The site on this GyrI-like domain-containing protein from Actinomycetes posed a mixed chemical problem: a binder had to cover aromatic and aliphatic side chains while satisfying the charges and backbone groups among them. The starting binder was a nanobody, numbered here sequentially along its chain. All structures and binding effects were computed, and no binder was made or assayed.

Target sequence: MTSIRIIEGTEQPTAGIRERVRMDDLASFFSRAFHDTLEALQEQGVSASGAPFGKYYGTPTETVDVEAGYPIVTHFVPTRNVISGMLPAGRRLEATHVGPYKTIGSTYADAARLMSEANLAPAGLMWESYLSDPTTDPDPQHLLTRICWPVTKTATTSKHEDRR

Starting nanobody sequence: QVQLQESGGGLVQAGGSLRLSCAASGSTDGIFYTGWYRQAPGKEREFVAAIFSNGVTAYADSVKGRFTISRDNAKNTVYLQMNSLKPEDTAVYYCAVLSSGGGFRLYWGQGTQVTVSS

Backbone model:
């Protein structure tokens, strides 16, 4: 049961690690980024305010420009390779995928169709929030992944409106 | 926790085609991406192509336009269609899967030989 909406999102401060990572190093990157970010937050008495995220910049090649970490609500001072960042405010598609991550492609396809129908296109970055905790609920059919996809108007929208 | 079975390798004339398959079994629900890599004798393993669970694909420059990666989720299988093969495509081809099930882990197949004769 998947919900997809276009919303006006608010800015979300984050702490995390951003690297350009080879495809075969992504597993070690995610493990290190989540661990080191939580460690840095704990050192400063800052609590994660929600689920971990993965934020992707541009199109992957043999490398991926990726940022991984946690949302926060209090001030965080960058330390070592853990940086302050944000999940940007603005108009975005928001979708929740229910079930195994391997099936997330169907939710992305539905999201892309809704964007196209609304004369919107992706704005160049996106992020996912991993909302479920498999240590408390290991059923993969109960996994929840939120997709956040900033959007902008397509050029064809202005041409369509001018055709009268 | 993820087991990978590669198939479809073999000997082919230059200009020919092969389709490689990577069938995944075990704890497949957390698969984040499936990729193909290759290693020729005396060279480092190099990236060929990947398909992410969200549908995004990536290709090495040396194979763009000739190779196509695709996925059949019902069979837990990823395919690499290799067209217009050249002798420099000769290598052992490895499938790899990144899975988040039980921690982020990269799993590798055993490899399948592709040999392109001139």
């Amino acid at each position: 049961m998947t919900s997809i909406r276009i919303i006006e999102g608010t800015e979300q401060p984050t702490a995390g690690i951003r690297e350009r990572v080879r495809m075969d190093d992504l597993a070690s990157f995610f493990s290190r980024a989540f661990h080191d970010t939580l460690e840095a937050l704990q050192e400063q008495g800052v609590s994660a305010s929600g689920a971990p995220f993965g934020k992707y910049y541009g199109t992957p090649t043999e490398t991926v420009d990726v940022e991984a970490g946690y949302p926060i609500v209090t001030h965080f001072v960058p330390t070592r390779n853990v940086i302050s960042g944000m999940l940007p405010a603005g108009r975005r598609l928001e979708a929740t995928h229910v079930g195994p991550y391997k099936t997330i492609g169907s939710t992305y396809a539905d999201a892309a169709r809704l964007m196209s129908e609304a004369n919107l296109a992706p704005a160049g970055l996106m992020w996912e929030s991993y909302l479920s905790d498999p240590t408390t609920d290991p059923d993969p059919q109960h996994l929840l992944t939120r997709i956040c996809w900033p959007v902008t108007k397509t050029a064809t929208t202005s041409k369509h409106e001018d055709r009268r | 926790q993820v087991q990978l079975q590669e198939s479809g390798g073999g000997l082919v004339q230059a200009g020919g085609s092969l389709r490689l398959s990577c069938a995944a079994s075990g704890s497949t629900d957390g698969i984040f991406y499936t990729g193909w890599y290759r290693q020729a004798p005396g060279k480092e393993r190099e990236f060929v192509a990947a398909i992410f669970s969200n549908g995004v694909t990536a290709y090495a420059d040396s194979v763009k336009g000739r190779f196509t990666i695709s996925r059949d989720n019902a069979k837990n299988t990823v395919y690499l269609q290799m067209n217009s093969l050249k002798p420099e495509d000769t290598a052992v081809y490895y499938c790899a899967v990144l899975s988040s099930g039980g921690g982020f882990r990269l799993y590798w197949g055993q490899g399948t030989q592709v040999t392109v004769s001139s």

Each step was compared with the parent sequence, meaning the best design up to that point.

## Step 1: Ser53Phe

Binder Ser53, in CDR2, lay against target Tyr101 and Lys102 and formed a backbone hydrogen bond with Gly105. According to the prediction, Ser53Phe made the binder far worse at holding the target. No reliable pose emerged, possibly because a phenyl ring could not fit where the two backbones met.

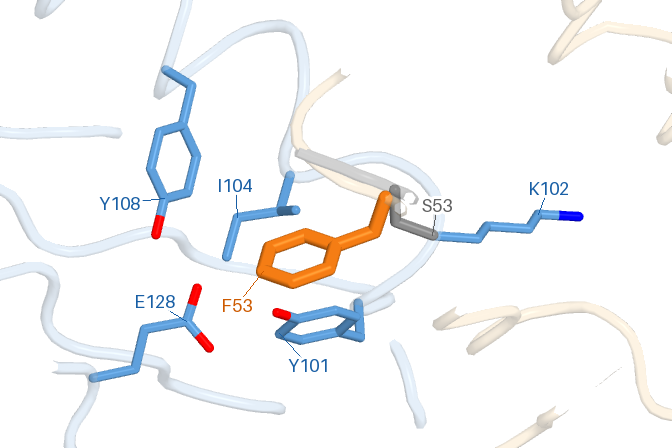
Ser53Phe overlaid on the parent pose near target Tyr101 and Lys102, with the old side chain gray, the new one orange and target residues blue. These views use one predicted model apiece and draw its polar contacts as dashes; some don't hold up in repeat predictions, and the text doesn't count them.

## Step 2: Phe52Trp

Binder Phe52, in CDR2, contacted target Met23 and Pro60. Phe52Trp amounted to a large downgrade in predicted binding. The variant could not be placed with confidence, suggesting that the larger indole fitted this nonpolar patch poorly.

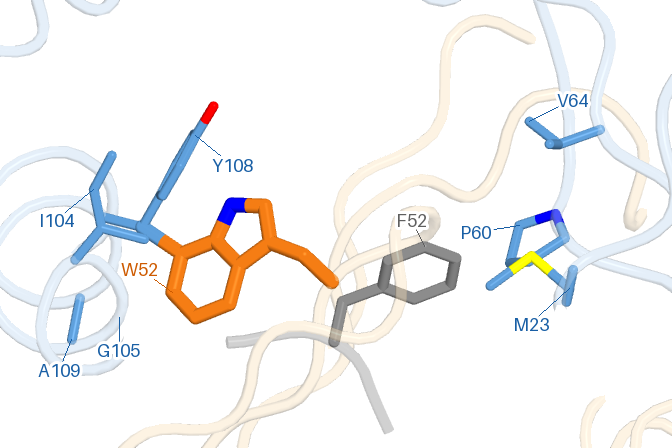
Phe52Trp near target Met23, Pro60 and Val64.

## Step 3: Phe52Leu

The same ring against target Met23 and Pro60 was replaced with leucine. For this variant, the computed strength of binding shrank sharply. The pose was again uncertain. Since larger and smaller hydrophobic residues both fared badly, the shape of phenylalanine probably mattered.

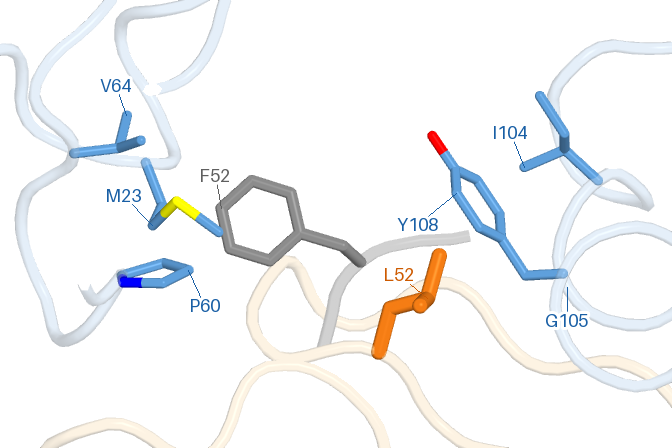
Phe52Leu near target Met23, Pro60 and Val64.

## Step 4: Ala58Gly

The methyl group of binder Ala58, in CDR2, rested on target Pro60 and Thr61. In the model, Ala58Gly seemed to hurt binding. Glycine only grazed those residues, and although binder Phe52 gained contact with target Leu26, this apparently did not compensate for the missing methyl.

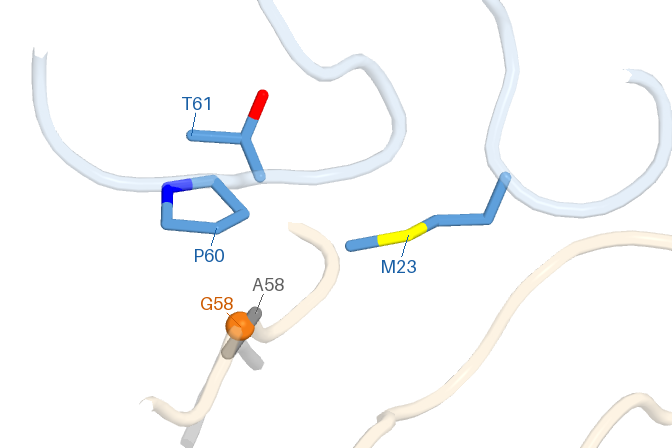
Ala58Gly beside target Pro60 and Thr61.

## Step 5: Gly30Val/Val56Leu/Phe104Asn

Binder Gly30 (CDR1) skimmed target Tyr101, Val56 (CDR2) contacted target Pro60, and Phe104 (CDR3) covered target Ala27, Phe30 and Phe34. Together, the mutations were predicted to leave the binder far worse at holding the target. No dependable pose resulted. A polar amide on a nonpolar helix face was one plausible cause, but the mutations were not separated.

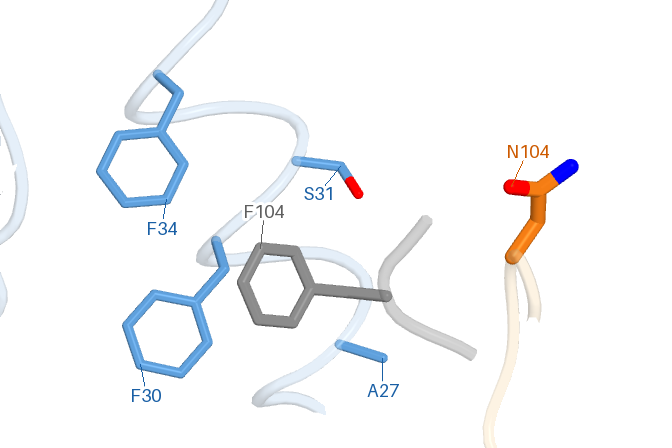
Phe104Asn overlaid on the parent pose near target Ala27, Phe30 and Phe34.

## Step 6: Asp29Glu

Binder Asp29, in CDR1, formed a salt bridge with target Lys102, hydrogen-bonded to the backbone of Tyr101 and Lys102, and touched Pro100 and Pro140. Asp29Glu was a major downgrade to modelled binding. The complex was not confidently predicted. Because the charge was retained, the extra methylene may have misplaced the carboxylate.

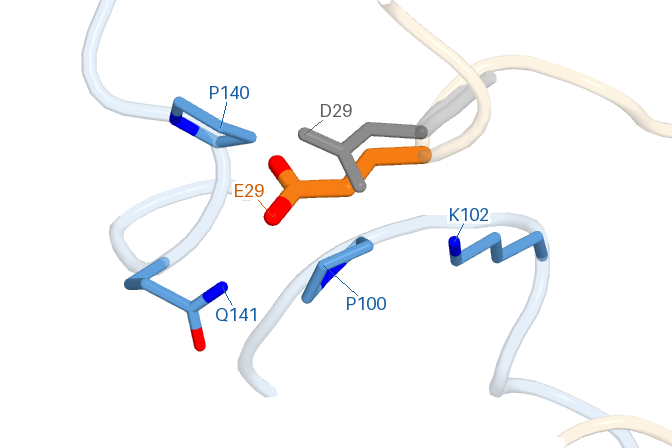
Asp29Glu overlaid on the parent pose near target Pro100, Lys102 and Pro140.

## Step 7: Leu98Val

Binder Leu98, in CDR3, sat against target Leu26 and Ala27. With Leu98Val, the expected strength of binding fell steeply. No clear pose was found; the shorter valine may have been unable to reach the helix.

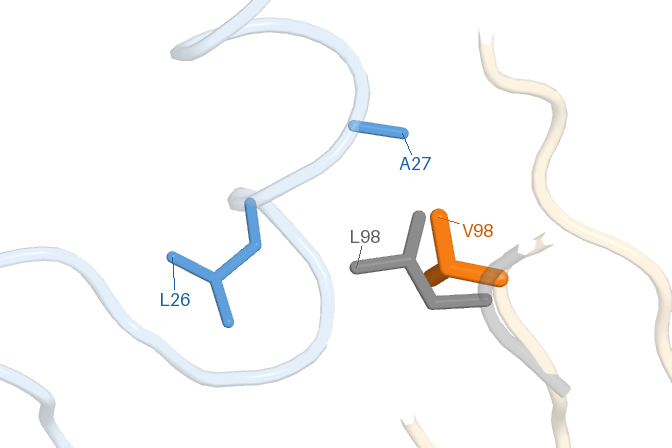
Leu98Val overlaid on the parent pose beside target Leu26 and Ala27.

## Step 8: Tyr33Ile

Binder Tyr33, in CDR1, contacted target Met23 and Leu26 and hydrogen-bonded to the Met23 backbone. Tyr33Ile appeared to hurt predicted binding severely. The binder's position became uncertain, perhaps because isoleucine offered neither the flat ring nor the hydroxyl.

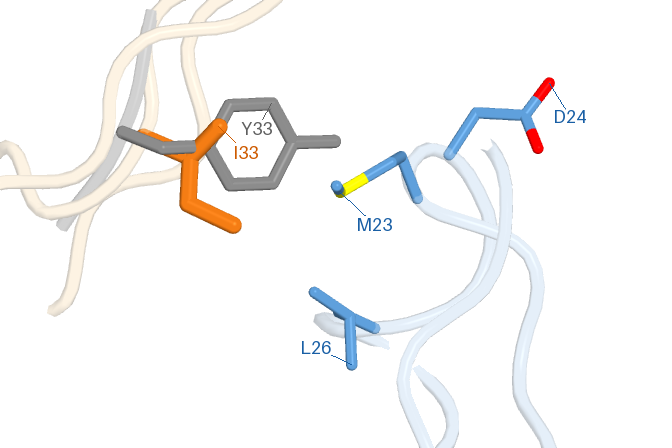
Tyr33Ile overlaid on the parent pose near target Met23, Asp24 and Leu26.

## Step 9: Tyr33Arg

The same tyrosine, against target Met23 and Leu26, was changed to arginine. By the prediction, this made the binder much worse at holding the target. No trustworthy pose was obtained. Arginine can donate hydrogen bonds, but a flexible, charged chain probably substituted poorly for a ring on nonpolar neighbors.

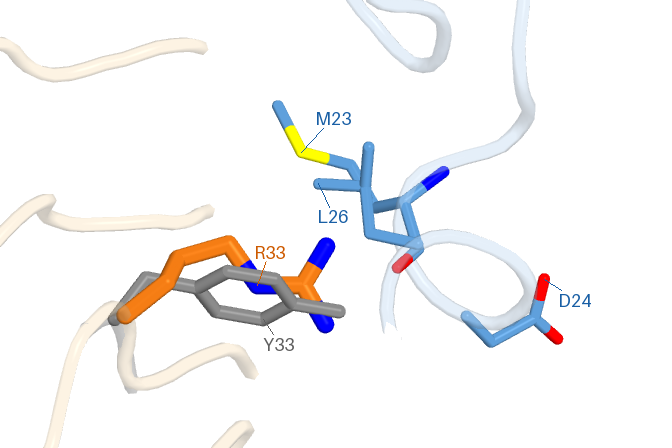
Tyr33Arg overlaid on the parent pose near target Met23, Asp24 and Leu26.

## Step 10: Thr28Gln/Asp29Trp/Tyr33Leu

In CDR1, binder Thr28 hydrogen-bonded to target Lys102, Asp29 paired with that lysine's charge, and Tyr33 engaged target Met23 and Leu26. The combination was a large computed downgrade to binding. It gave no convincing pose. Removing the carboxylate and the phenol together was a likely cause, though individual contributions were unknown.

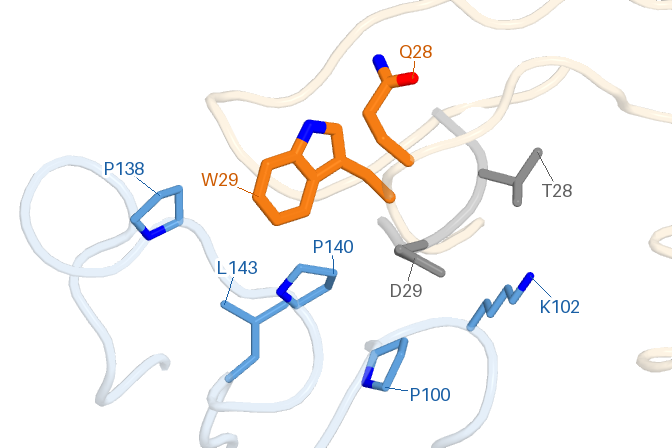
Asp29Trp and Thr28Gln overlaid on the parent pose near target Pro100, Lys102 and Pro140.

## Step 11: Asp29Gly/Phe32Tyr/Ser53Phe

Binder Asp29 and Ser53 both met target Tyr101 and Lys102, while Phe32 (CDR1) contacted target Phe30, Tyr56 and Tyr101. For this variant, predicted binding strength dropped greatly. Its placement was unresolved. Ser53Phe had done similar damage alone, so little could be inferred about the other mutations.

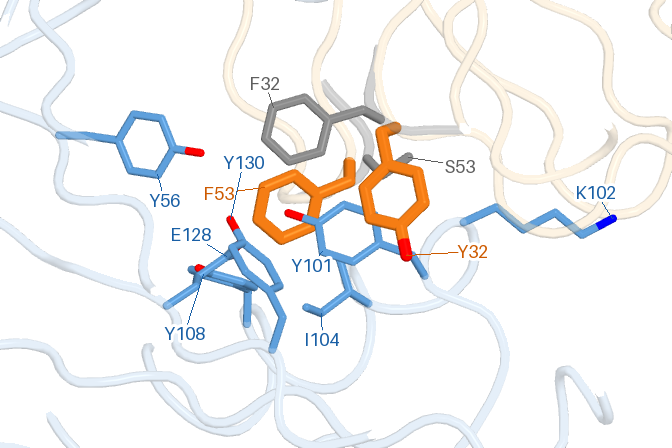
Phe32Tyr and Ser53Phe overlaid on the parent pose near target Tyr56, Tyr101 and Lys102.

## Step 12: Phe104Val

Binder Phe104 lay across target Ala27, Phe30 and Phe34. Phe104Val seemed very harmful to modelled binding. No pose was well supported, and valine was probably too small to cover this aromatic patch.

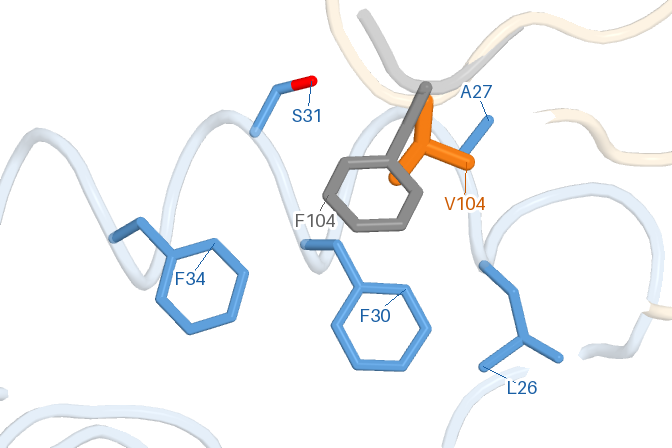
Phe104Val overlaid on the parent pose near target Ala27, Phe30 and Phe34.

## Step 13: Ser53Gly/Asn54Ser/Phe104Trp

Binder Ser53 met target Tyr101, Lys102 and Gly105, Asn54 (CDR2) touched target Tyr108, and Phe104 covered target Ala27, Phe30 and Phe34. According to the prediction, these mutations made the binder better at holding the target, and the variant became the parent sequence.

Binder Gly53 kept only the backbone hydrogen bond, Ser54 and Trp104 retained their predecessors' partners, and Ala60 gained contact with target Glu62. The broader indole may have covered the helix more fully, but no mutation could be credited alone.

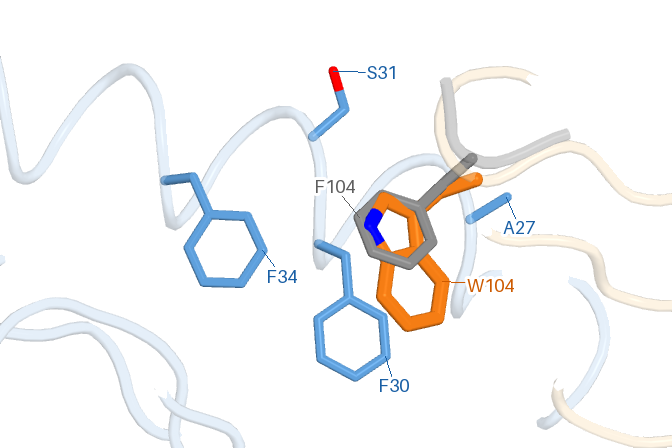
Phe104Trp near target Ala27, Phe30 and Phe34.

## Step 14: Tyr33Ile

In the new parent sequence, binder Tyr33 still contacted target Leu26 and hydrogen-bonded to Met23. Tyr33Ile represented a large downgrade to expected binding. The nanobody adopted a different pose, with Ile33 against target Phe34, suggesting that the tyrosine helped set its orientation.

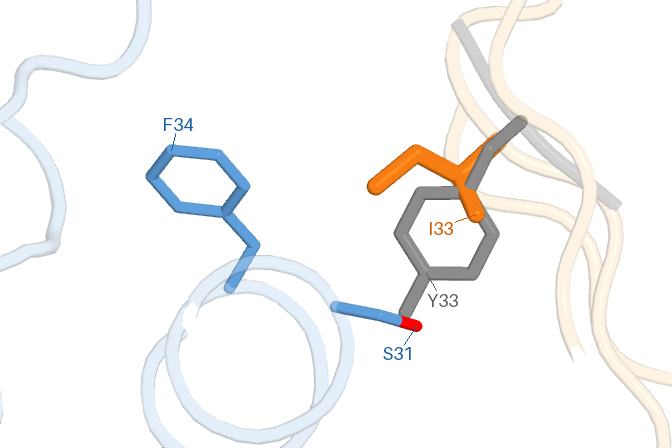
Tyr33Ile near target Ser31 and Phe34, with the parent binder overlaid on the new pose.

## Step 15: Tyr33Leu/Trp104Lys/Arg105Ile

Binder Tyr33 engaged target Met23 and Leu26, Trp104 covered target Ala27, Phe30 and Phe34, and Arg105 (CDR3) brushed Ala27. For this variant, the computed strength of binding shrank.

Binder Leu33 touched only target Met23, without the hydrogen bond, Lys104 reached only Ala27, and Ile105 remained peripheral. Binder Phe52 gained target Leu26, while binder Ala60 lost target Glu62. Removal of the two aromatic side chains plausibly explained the decline.

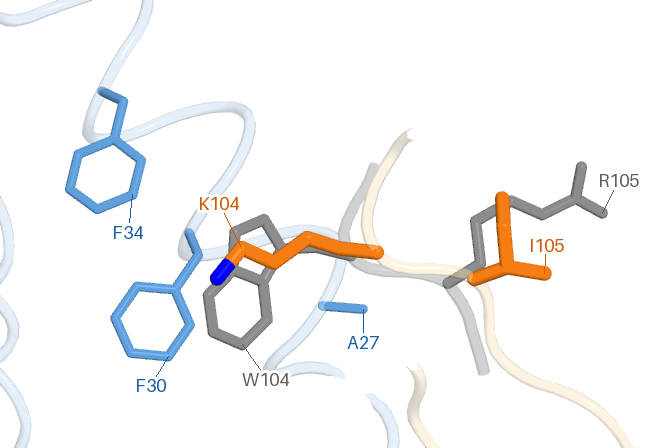
Trp104Lys and Arg105Ile near target Ala27, Phe30 and Phe34.

## Step 16: Gly53Ser

Binder Gly53 contributed only a backbone hydrogen bond to target Gly105. Gly53Ser seemed to help predicted binding, and it was carried into the parent sequence.

Serine kept that bond and restored contact with target Tyr101 and Lys102, although binder Ala60 lost target Glu62. It probably filled a space that glycine left empty and phenylalanine overfilled. The gain in step 13 therefore likely came from Asn54Ser, Phe104Trp or both.

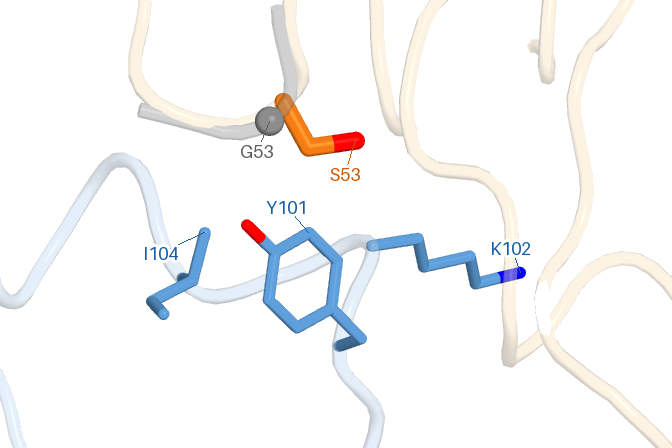
Gly53Ser near target Tyr101, Lys102 and Ile104.

## Step 17: Asp29Asn/Phe32Tyr/Phe52Trp

Binder Asp29 formed the salt bridge with target Lys102, Phe32 contacted target Phe30 and Tyr101, and Phe52 met target Met23 and Pro60. The model indicated that these mutations made the binder far worse at holding the target. No reliable pose remained. Phe52Trp, already damaging alone, may have sufficed, and loss of the charge may have contributed.

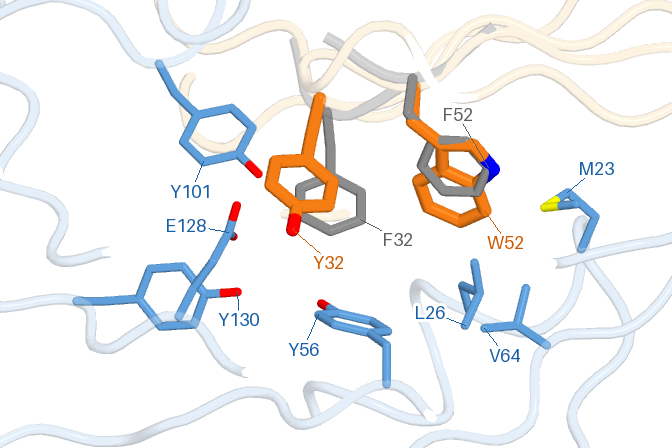
Phe52Trp and Phe32Tyr overlaid on the parent pose near target Met23, Tyr56 and Tyr101.

## Overall design and target preferences

The best design came from step 16 and differed from the start by Asn54Ser/Phe104Trp. Its interface was modelled with confidence, and its predicted binding was far better than that of the starting nanobody.

Final nanobody sequence: QVQLQESGGGLVQAGGSLRLSCAASGSTDGIFYTGWYRQAPGKEREFVAAIFSSGVTAYADSVKGRFTISRDNAKNTVYLQMNSLKPEDTAVYYCAVLSSGGGWRLYWGQGTQVTVSS

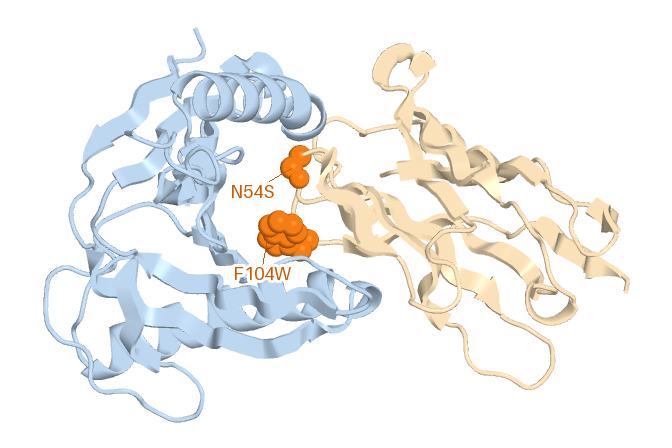
The final complex, with the target pale blue, the binder pale orange and the side chains that differ from the start as orange spheres.

The predictions favored aromatic binder residues on the target's nonpolar patches: Tyr33 on Met23 and Leu26, with its hydrogen bond to the backbone; Phe52 on Met23 and Pro60; and a large ring at position 104 on Ala27, Phe30 and Phe34. Tryptophan filled that position in the best design, although its effect was never separated from that of Ser54 beside target Tyr108. Binder Phe32 also lay on target Phe30 and Tyr101 but was never varied alone.

Elsewhere, the predictions favored closely matched sizes: the short carboxylate of binder Asp29 at target Lys102, Ser53 at target Tyr101 and Lys102, Ala58 on target Pro60 and Thr61, and Leu98 on target Leu26 and Ala27. They argued against replacing the rings at binder positions 33, 52 and 104 with nonaromatic side chains, enlarging residues 29, 52 or 53, and trimming residues 53, 58 or 98.